# Shaping a minibinder against a putative Actinomycetota membrane protein

This site posed a mixed chemical problem. It combined exposed leucines and tryptophans, a strand edge with free backbone hydrogen-bonding groups, and several arginines, so a binder had to cover greasy surface while sitting beside positive charge. The target was a putative membrane protein from Actinomycetota, possibly just one domain of it.

Target sequence: MRRVQKSSCVSVVVDAPVDDVWRVIADVRRTGEWSHECRSGEWLDGADAAAPGVRFRGRNRARWWRWTRTCRIVVADPPSELVWRTVPTRLIPDSTEWRIRLAPEGGGTRITQSFEVVRAPRLLDPVYALLIPDHRDRDARLTDDLRRIGAVAAGRGVPL

Starting binder, 63 residues: DEYDTEQLKFLKFALEWIIRQAEEQAKTGKAVGGIKFNEPEKIRKEFEELIKKLEKELERRAQ

Structure prediction before any mutation:
Amino acid sequence: MRRVQKSSCVSVVVDAPVDDVWRVIADVRRTGEWSHECRSGEWLDGADAAAPGVRFRGRNRARWWRWTRTCRIVVADPPSELVWRTVPTRLIPDSTEWRIRLAPEGGGTRITQSFEVVRAPRLLDPVYALLIPDHRDRDARLTDDLRRIGAVAAGRGVPL
Amino acid sequence: DEYDTEQLKFLKFALEWIIRQAEEQAKTGKAVGGIKFNEPEKIRKEFEELIKKLEKELERRAQ
């Protein structure tokens, strides 16, 4: 059984201005418009925008189950960089740092998305590999997510 | 590439725990800790063959 992918970096160029792409990615309530895994997002603690320390909750789905993850914004540097981490819990004790960087390129935007698993209990590795099979190779789905971000930002969003 | 014996023991324990939670959700409609099974009645069938394989491998390692 293939192990969980611990890090990756994917990049696409999309036909939308940087500021329009930023408005899509920085609003977690819009995550369900483009992410294959996260079906919805909501700000926590009365927040309404991304800023360092602000928390949000994602509602995720995979083959056998649905789950929620609380996340914390680490960096929100509009329009160029968003960083967040999943918050470990007793039931889901792993933590992953996610980063999206935006740069103008030609008449559009280069979107670079990376992740790094920064905490994962060794005993749970085979459990995670089995229970969320997509986490063993995420690059193609993450690349598709970035293309959808571009389509949404350009007003050409496609229903999932 | 292979998981060690402690990891396989924990995987078996985790799968058995997961089956119990799925069967409880099928009975009550309630989830555990923000995790909800999509088709809870199918979970035992999905994982029973893997548990059997894990038992055989753990017996082999215990020689």

All structures and outcomes here were computed, so every gain or loss in binding is a prediction that was not measured. Each step changed the reference, meaning the best binder up to that point, and was compared with it.

## The hydrophobic surface and the N-terminal end

The first step put glutamate in place of Leu15, which lay in the binder's first helix against target Leu130, and asparagine in place of Ile35, a strand residue touching target Trp65 and Leu91. Predicted binding was greatly reduced, and no reliable bound arrangement emerged. Both changes put polar groups against nonpolar surface, a likely penalty, though their shares could not be separated.

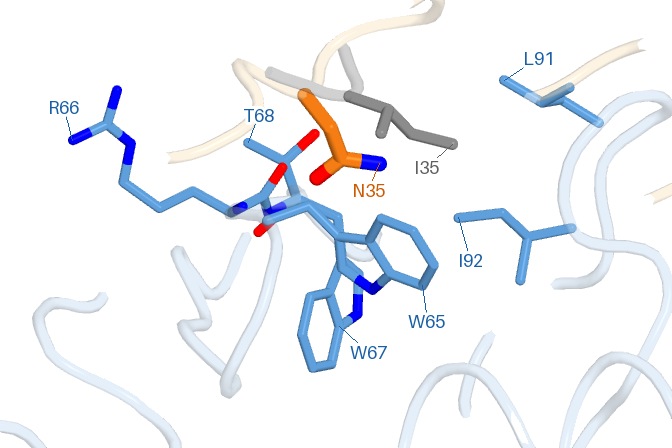
Asparagine in place of Ile35, laid onto the earlier pose near target Trp65, Leu91 and Ile92, with the old side chain gray, the new one orange and target residues blue. Dashes in these pictures mark polar contacts in a single prediction; a bond that most other predictions lack is treated as absent in the text.

Next came glutamate in place of Tyr3, an N-terminal loop residue resting on target Met1, Arg3, Asp125 and Pro126, and leucine in place of Phe10, which met target Leu123 and Leu124. The modelled interface deteriorated. Leu10 kept both partners, but Glu3 found no lasting contact, and binder Asp4 lost its salt bridge to target Arg122. The missing tyrosine ring was the likelier cause.

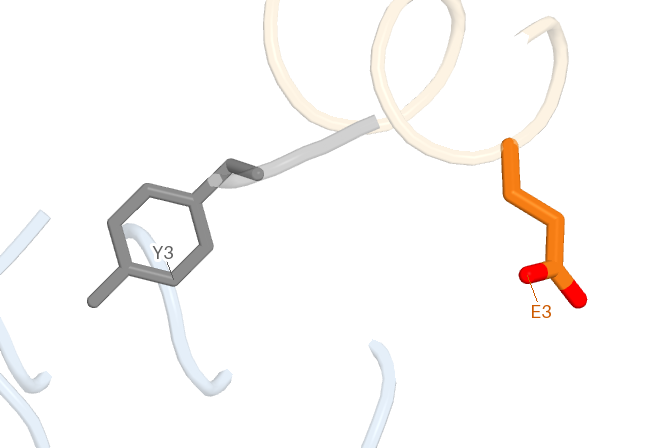
Glutamate in place of Tyr3, with the old binder laid onto the new pose and no target residue near enough to draw.

Glutamate was then tried in place of Gln7, a first-helix residue that hydrogen-bonded to the backbone of target Arg122 and touched Arg122, Leu123 and Pro126. Predicted binding was essentially unchanged, and the reference stayed. Glu7 formed salt bridges with target Arg3 and Arg122, but the lost hydrogen bond and the nearby negative charge of target Asp125 may have offset them.

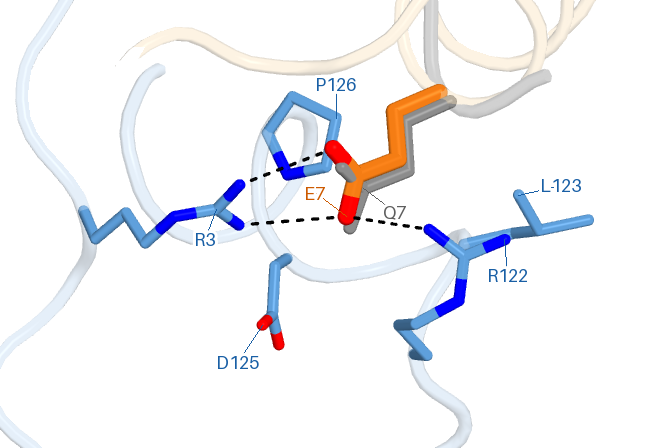
Glutamate in place of Gln7, with target Arg3, Arg122 and Asp125.

Another step paired glutamate in place of Tyr3, again removing the ring beside target Pro126, with methionine in place of Phe47, which reached from the second helix to target Trp64 and Leu131. The pair was predicted to diminish binding sharply, leaving no trustworthy pose. Losing aromatic rings at two separate parts of the interface may have been too much.

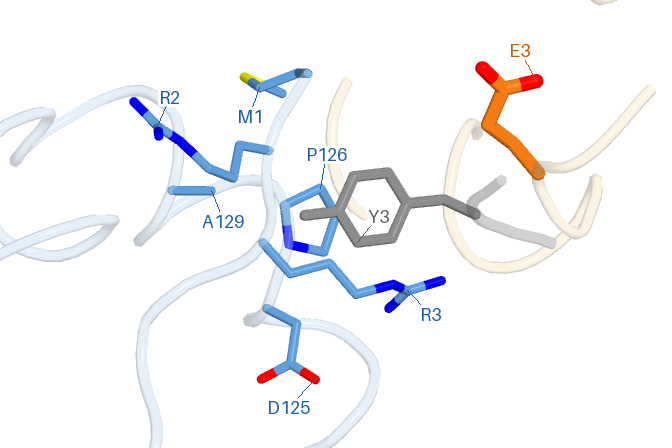
Glutamate in place of Tyr3, laid onto the earlier pose near target Met1, Arg3, Asp125 and Pro126.

## The strand edge and its flanking loops

Valine went in place of Asn38, a loop residue that hydrogen-bonded to the backbone of target Ala62, Arg63 and Trp64 and touched Trp64 and Trp65. Predicted binding held about level, and the change was not kept. Val38 retained the main-chain bond to Trp64 and contact with both tryptophans, suggesting that the asparagine's side-chain bonds were dispensable.

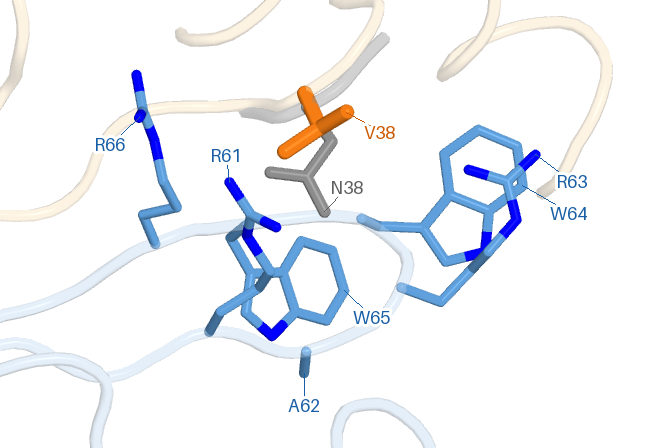
Valine in place of Asn38, with target Ala62, Arg63, Trp64 and Trp65.

The following step put alanine in place of Gly34 and arginine in place of Lys36. The old residues paired through their backbones with target Thr68 and Arg66, respectively, and the lysine lay near Arg66's positive charge. The modelled interface was about as good as before, so the reference stood. Both backbone bonds survived, as might be expected of bonds that need no particular side chain. Arg36 leaned on Arg66 but still faced a like charge.

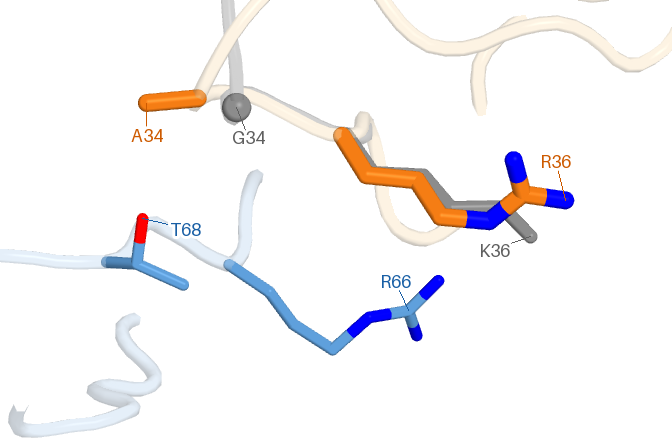
Arginine in place of Lys36 and alanine in place of Gly34, with target Arg66 and Thr68.

Glutamine in place of Gly34, which offered only its backbone bond to target Thr68, came with glutamate in place of Leu50, a second-helix residue on target Leu130. Predicted binding improved, and this design became the reference. Gln34 kept that bond, added hydrogen bonds to the Thr68 backbone and to target Thr89, and packed against Thr89 and Ile92. Glu50 still touched Leu130, while binder Glu6 gained a salt bridge to target Arg122. Glutamine's reach, which alanine lacked, plausibly helped, although neither change was tested alone.

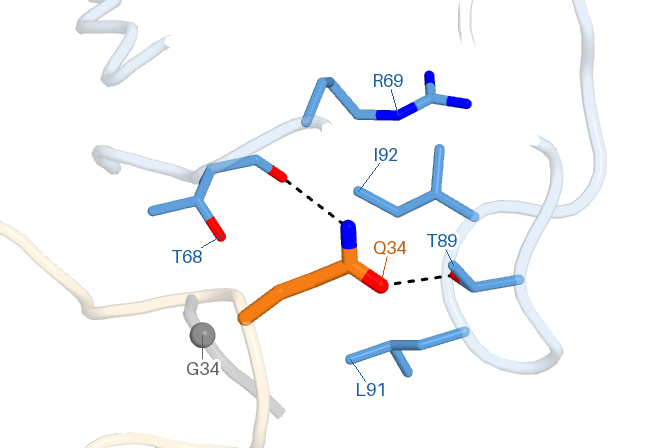
Glutamine in place of Gly34, with target Thr68, Thr89 and Ile92.

## The helices and the aromatic contacts

Arginine was put in place of Gln7, still hydrogen-bonded to the backbone of target Arg122. Predicted binding fell steeply. Arg7 only grazed target Leu123, and binder Glu2 and Tyr3 lost their hold on target Arg3. A positive charge between target Arg3 and Arg122 was probably repelled, loosening the neighbouring loop.

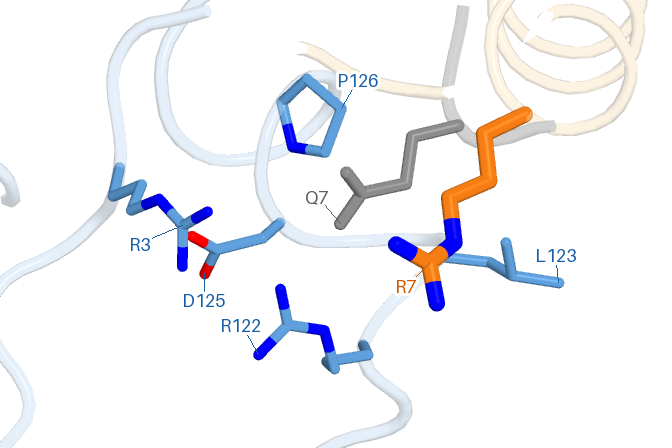
Arginine in place of Gln7, with target Arg3, Arg122 and Leu123.

In the second helix, valine in place of Ile43, which touched target Trp64, accompanied arginine in place of Phe47, which touched Trp64 and Leu131. The modelled interface deteriorated. Val43 still reached Trp64, whereas Arg47 merely brushed target Leu130 and Leu131. A charged group was probably a poor substitute for a ring on this greasy surface, though the smaller valine may have contributed.

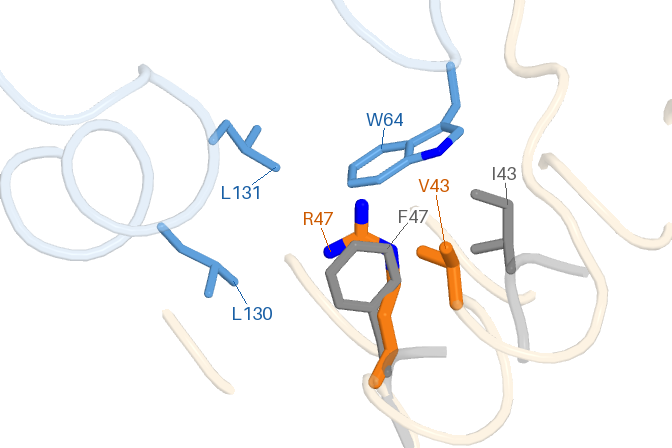
Arginine in place of Phe47 and valine in place of Ile43, with target Trp64, Leu130 and Leu131.

Tyrosine was tried in place of Phe10, which in this reference covered target Leu123, Leu124 and Val127. Predicted binding was little changed, and phenylalanine stayed. Tyr10 met the same residues, so the ring apparently did the work and the hydroxyl added nothing evident.

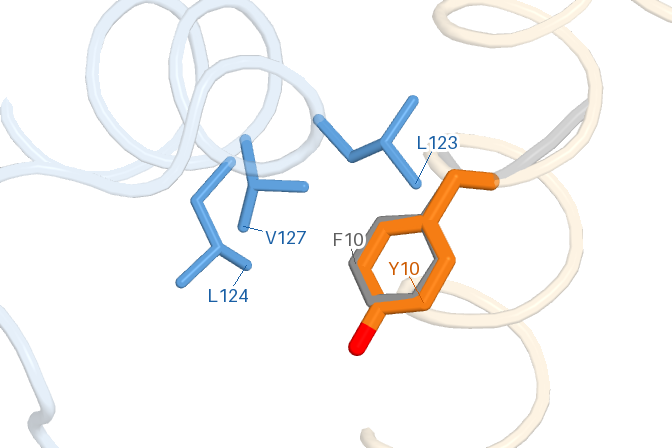
Tyrosine in place of Phe10, with target Leu123, Leu124 and Val127.

Serine then went in place of Phe37, the strand residue lying against target Trp65. This single change was predicted to diminish binding greatly. Ser37 still touched Trp65, but binder Ala14 lost target Val127, binder Trp17 lost target Leu91, and Gln34 lost a hydrogen bond to the target Thr68 backbone. The large ring likely both covered the tryptophan and held neighbouring parts of the binder in position.

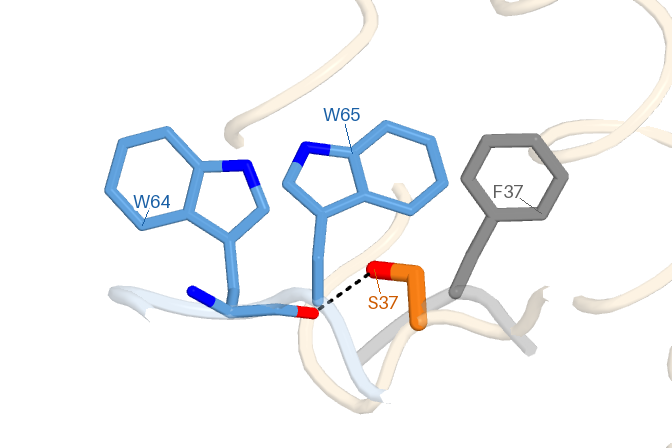
Serine in place of Phe37, with target Trp64 and Trp65.

Glutamate in place of Gln7, beside target Arg122, Leu123 and Pro126, returned in a binder now carrying Gln34 and Glu50. The modelled interface improved, giving a new reference. Glu7 again bridged target Arg3 and Arg122, this time without a close approach to target Asp125, and binder Tyr3 gained hydrogen bonds to Asp125 and the target Arg2 backbone. A subtly different fit may explain why a previously neutral change now helped.

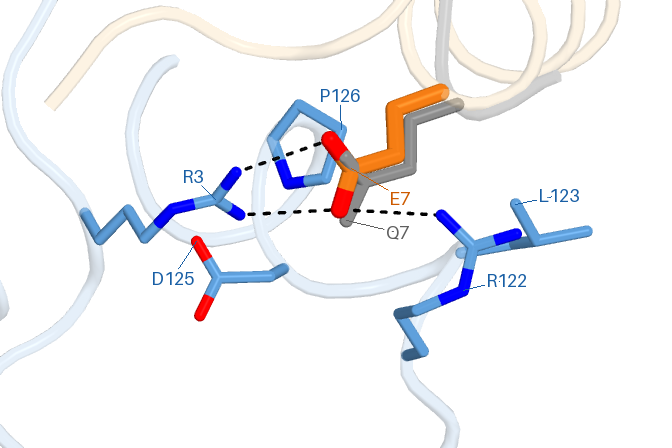
Glutamate in place of Gln7, with target Arg3, Arg122, Asp125 and Pro126.

The next step put alanine in place of Glu7, the partner of target Arg3 and Arg122, and leucine in place of Phe37, on target Trp65. Predicted binding was reduced. Ala7 had no salt bridges, and both new residues made only glancing contacts. Lost charge pairing, thinner cover of the tryptophan, or both could have been responsible.

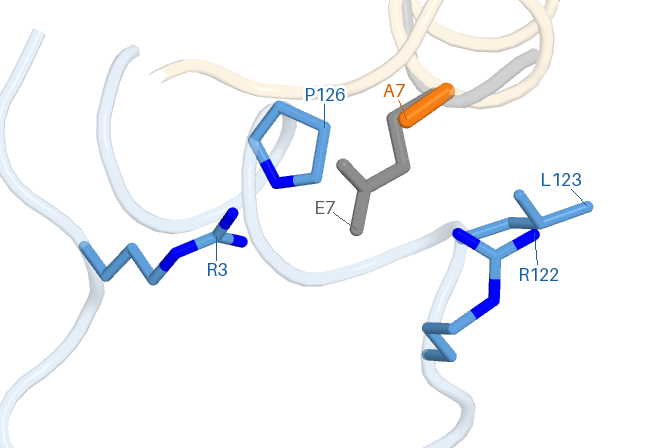
Alanine in place of Glu7, with target Arg3, Arg122, Leu123 and Pro126.

Lysine in place of Phe37 was combined with phenylalanine in place of Ile43, altering residues that packed against target Trp65 and Trp64. Predicted binding dropped heavily, and the binder could not be placed with confidence. Losing the ring at 37 fitted the earlier results there, but crowding at 43 was also possible.

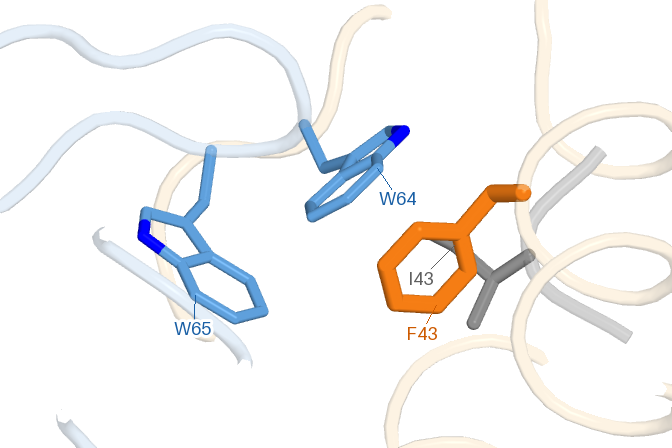
Phenylalanine in place of Ile43, laid onto the earlier pose near target Trp64 and Trp65.

## The tryptophan loop and the arginine-rich rim

Glutamate went in place of Lys9, which had no lasting target contact, and methionine in place of Asn38, which touched target Trp64 and Trp65 and hydrogen-bonded to Arg66 and the backbone of residues 62 to 64. Together they were predicted to boost binding, and both entered the reference. Met38 kept the main-chain bond to Trp64 and lay against Trp64 and Arg66, while binder Glu39 and Lys42 also settled onto Trp64. Methionine's long, flexible chain may have fitted better than valine's short one. Glu9 made no steady contact, but its charge could have helped from a distance.

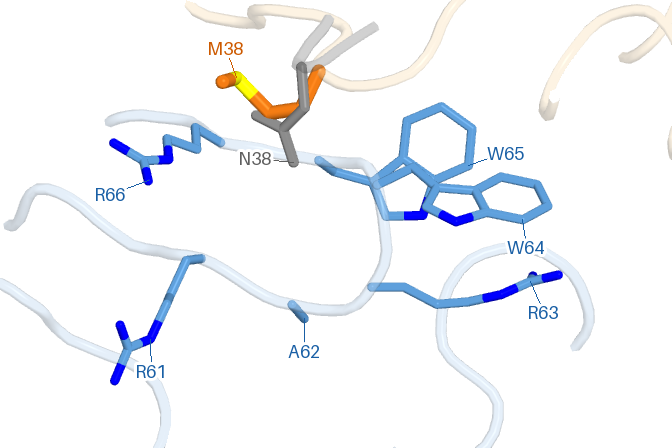
Methionine in place of Asn38, with target Trp64, Trp65 and Arg66.

Another step placed glutamate in place of Tyr3, which covered target Met1, Arg3, Asp125 and Pro126, and phenylalanine in place of Glu7, which paired with target Arg3 and Arg122. The modelled interface deteriorated badly. Glu3 scarcely reached Met1. Phe7 packed on target Met1, Leu123 and Pro126, but the salt bridges to Arg122 from binder positions 4, 6 and 7 all disappeared. The new packing apparently could not replace the tyrosine and the charge network.

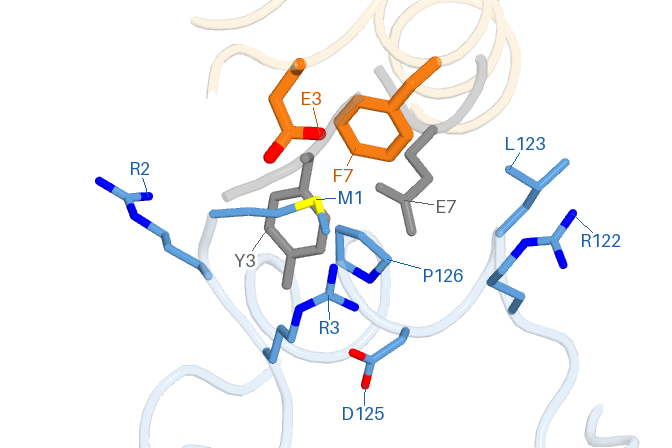
Glutamate in place of Tyr3 and phenylalanine in place of Glu7, with target Met1, Arg3, Arg122 and Pro126.

Aspartate was put in place of both Met38, against target Trp64 and Arg66, and Lys42, against Trp64. Predicted binding was reduced. Asp38 formed salt bridges with target Arg61 and Arg66, yet Asp42 made no lasting contact and binder Glu39 left Trp64. The exposed charge pairs probably did not repay the lost cover of the tryptophan.

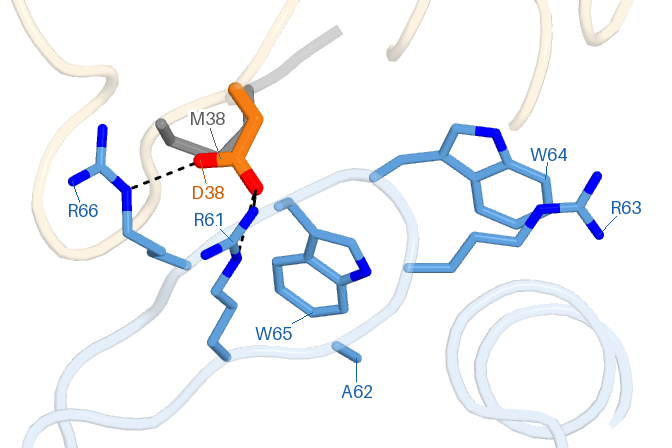
Aspartate in place of Met38, with target Arg61, Trp64 and Arg66.

## The interface as a whole

The best design carried Glu7, Glu9, Gln34, Met38 and Glu50. Its predicted binding was greatly improved over the start, with a confidently modelled interface.

Final binder: DEYDTEELEFLKFALEWIIRQAEEQAKTGKAVGQIKFMEPEKIRKEFEEEIKKLEKELERRAQ

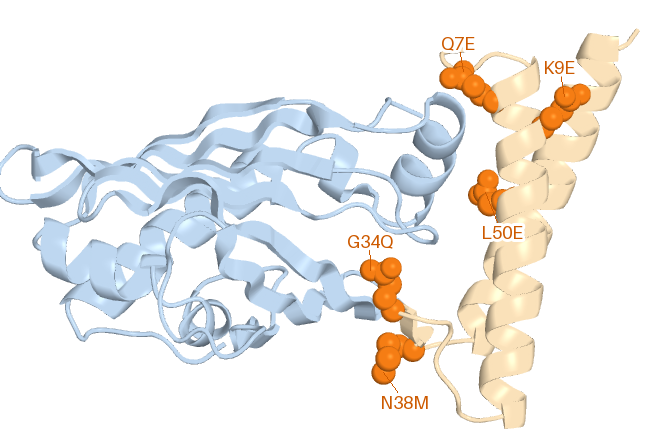
The whole final complex, with the target pale blue, the binder pale orange and side chains that differ from the start as orange spheres.

The predictions favored a nonpolar centre. Phenylalanine at binder position 37 against target Trp65 had the most direct support. Leu15, Ile35 and Phe47 also appeared worth keeping, though each was changed only alongside another residue. Position 10 accepted either phenylalanine or tyrosine over target Leu123, Leu124 and Val127.

Around that centre, the models favored Tyr3 on target Pro126 and acidic residues at 4, 6 and 7 facing Arg122, with Glu7 also reaching target Arg3. Along the strand edge they favored backbone pairing at 34, 36 and 38, with glutamine at 34 and methionine at 38, both of which arrived in paired changes. They disfavored positive charge at 7, small or charged replacements for the aromatic residues at 3, 37 and 47, and salt bridges gained at the cost of packing on target Trp64.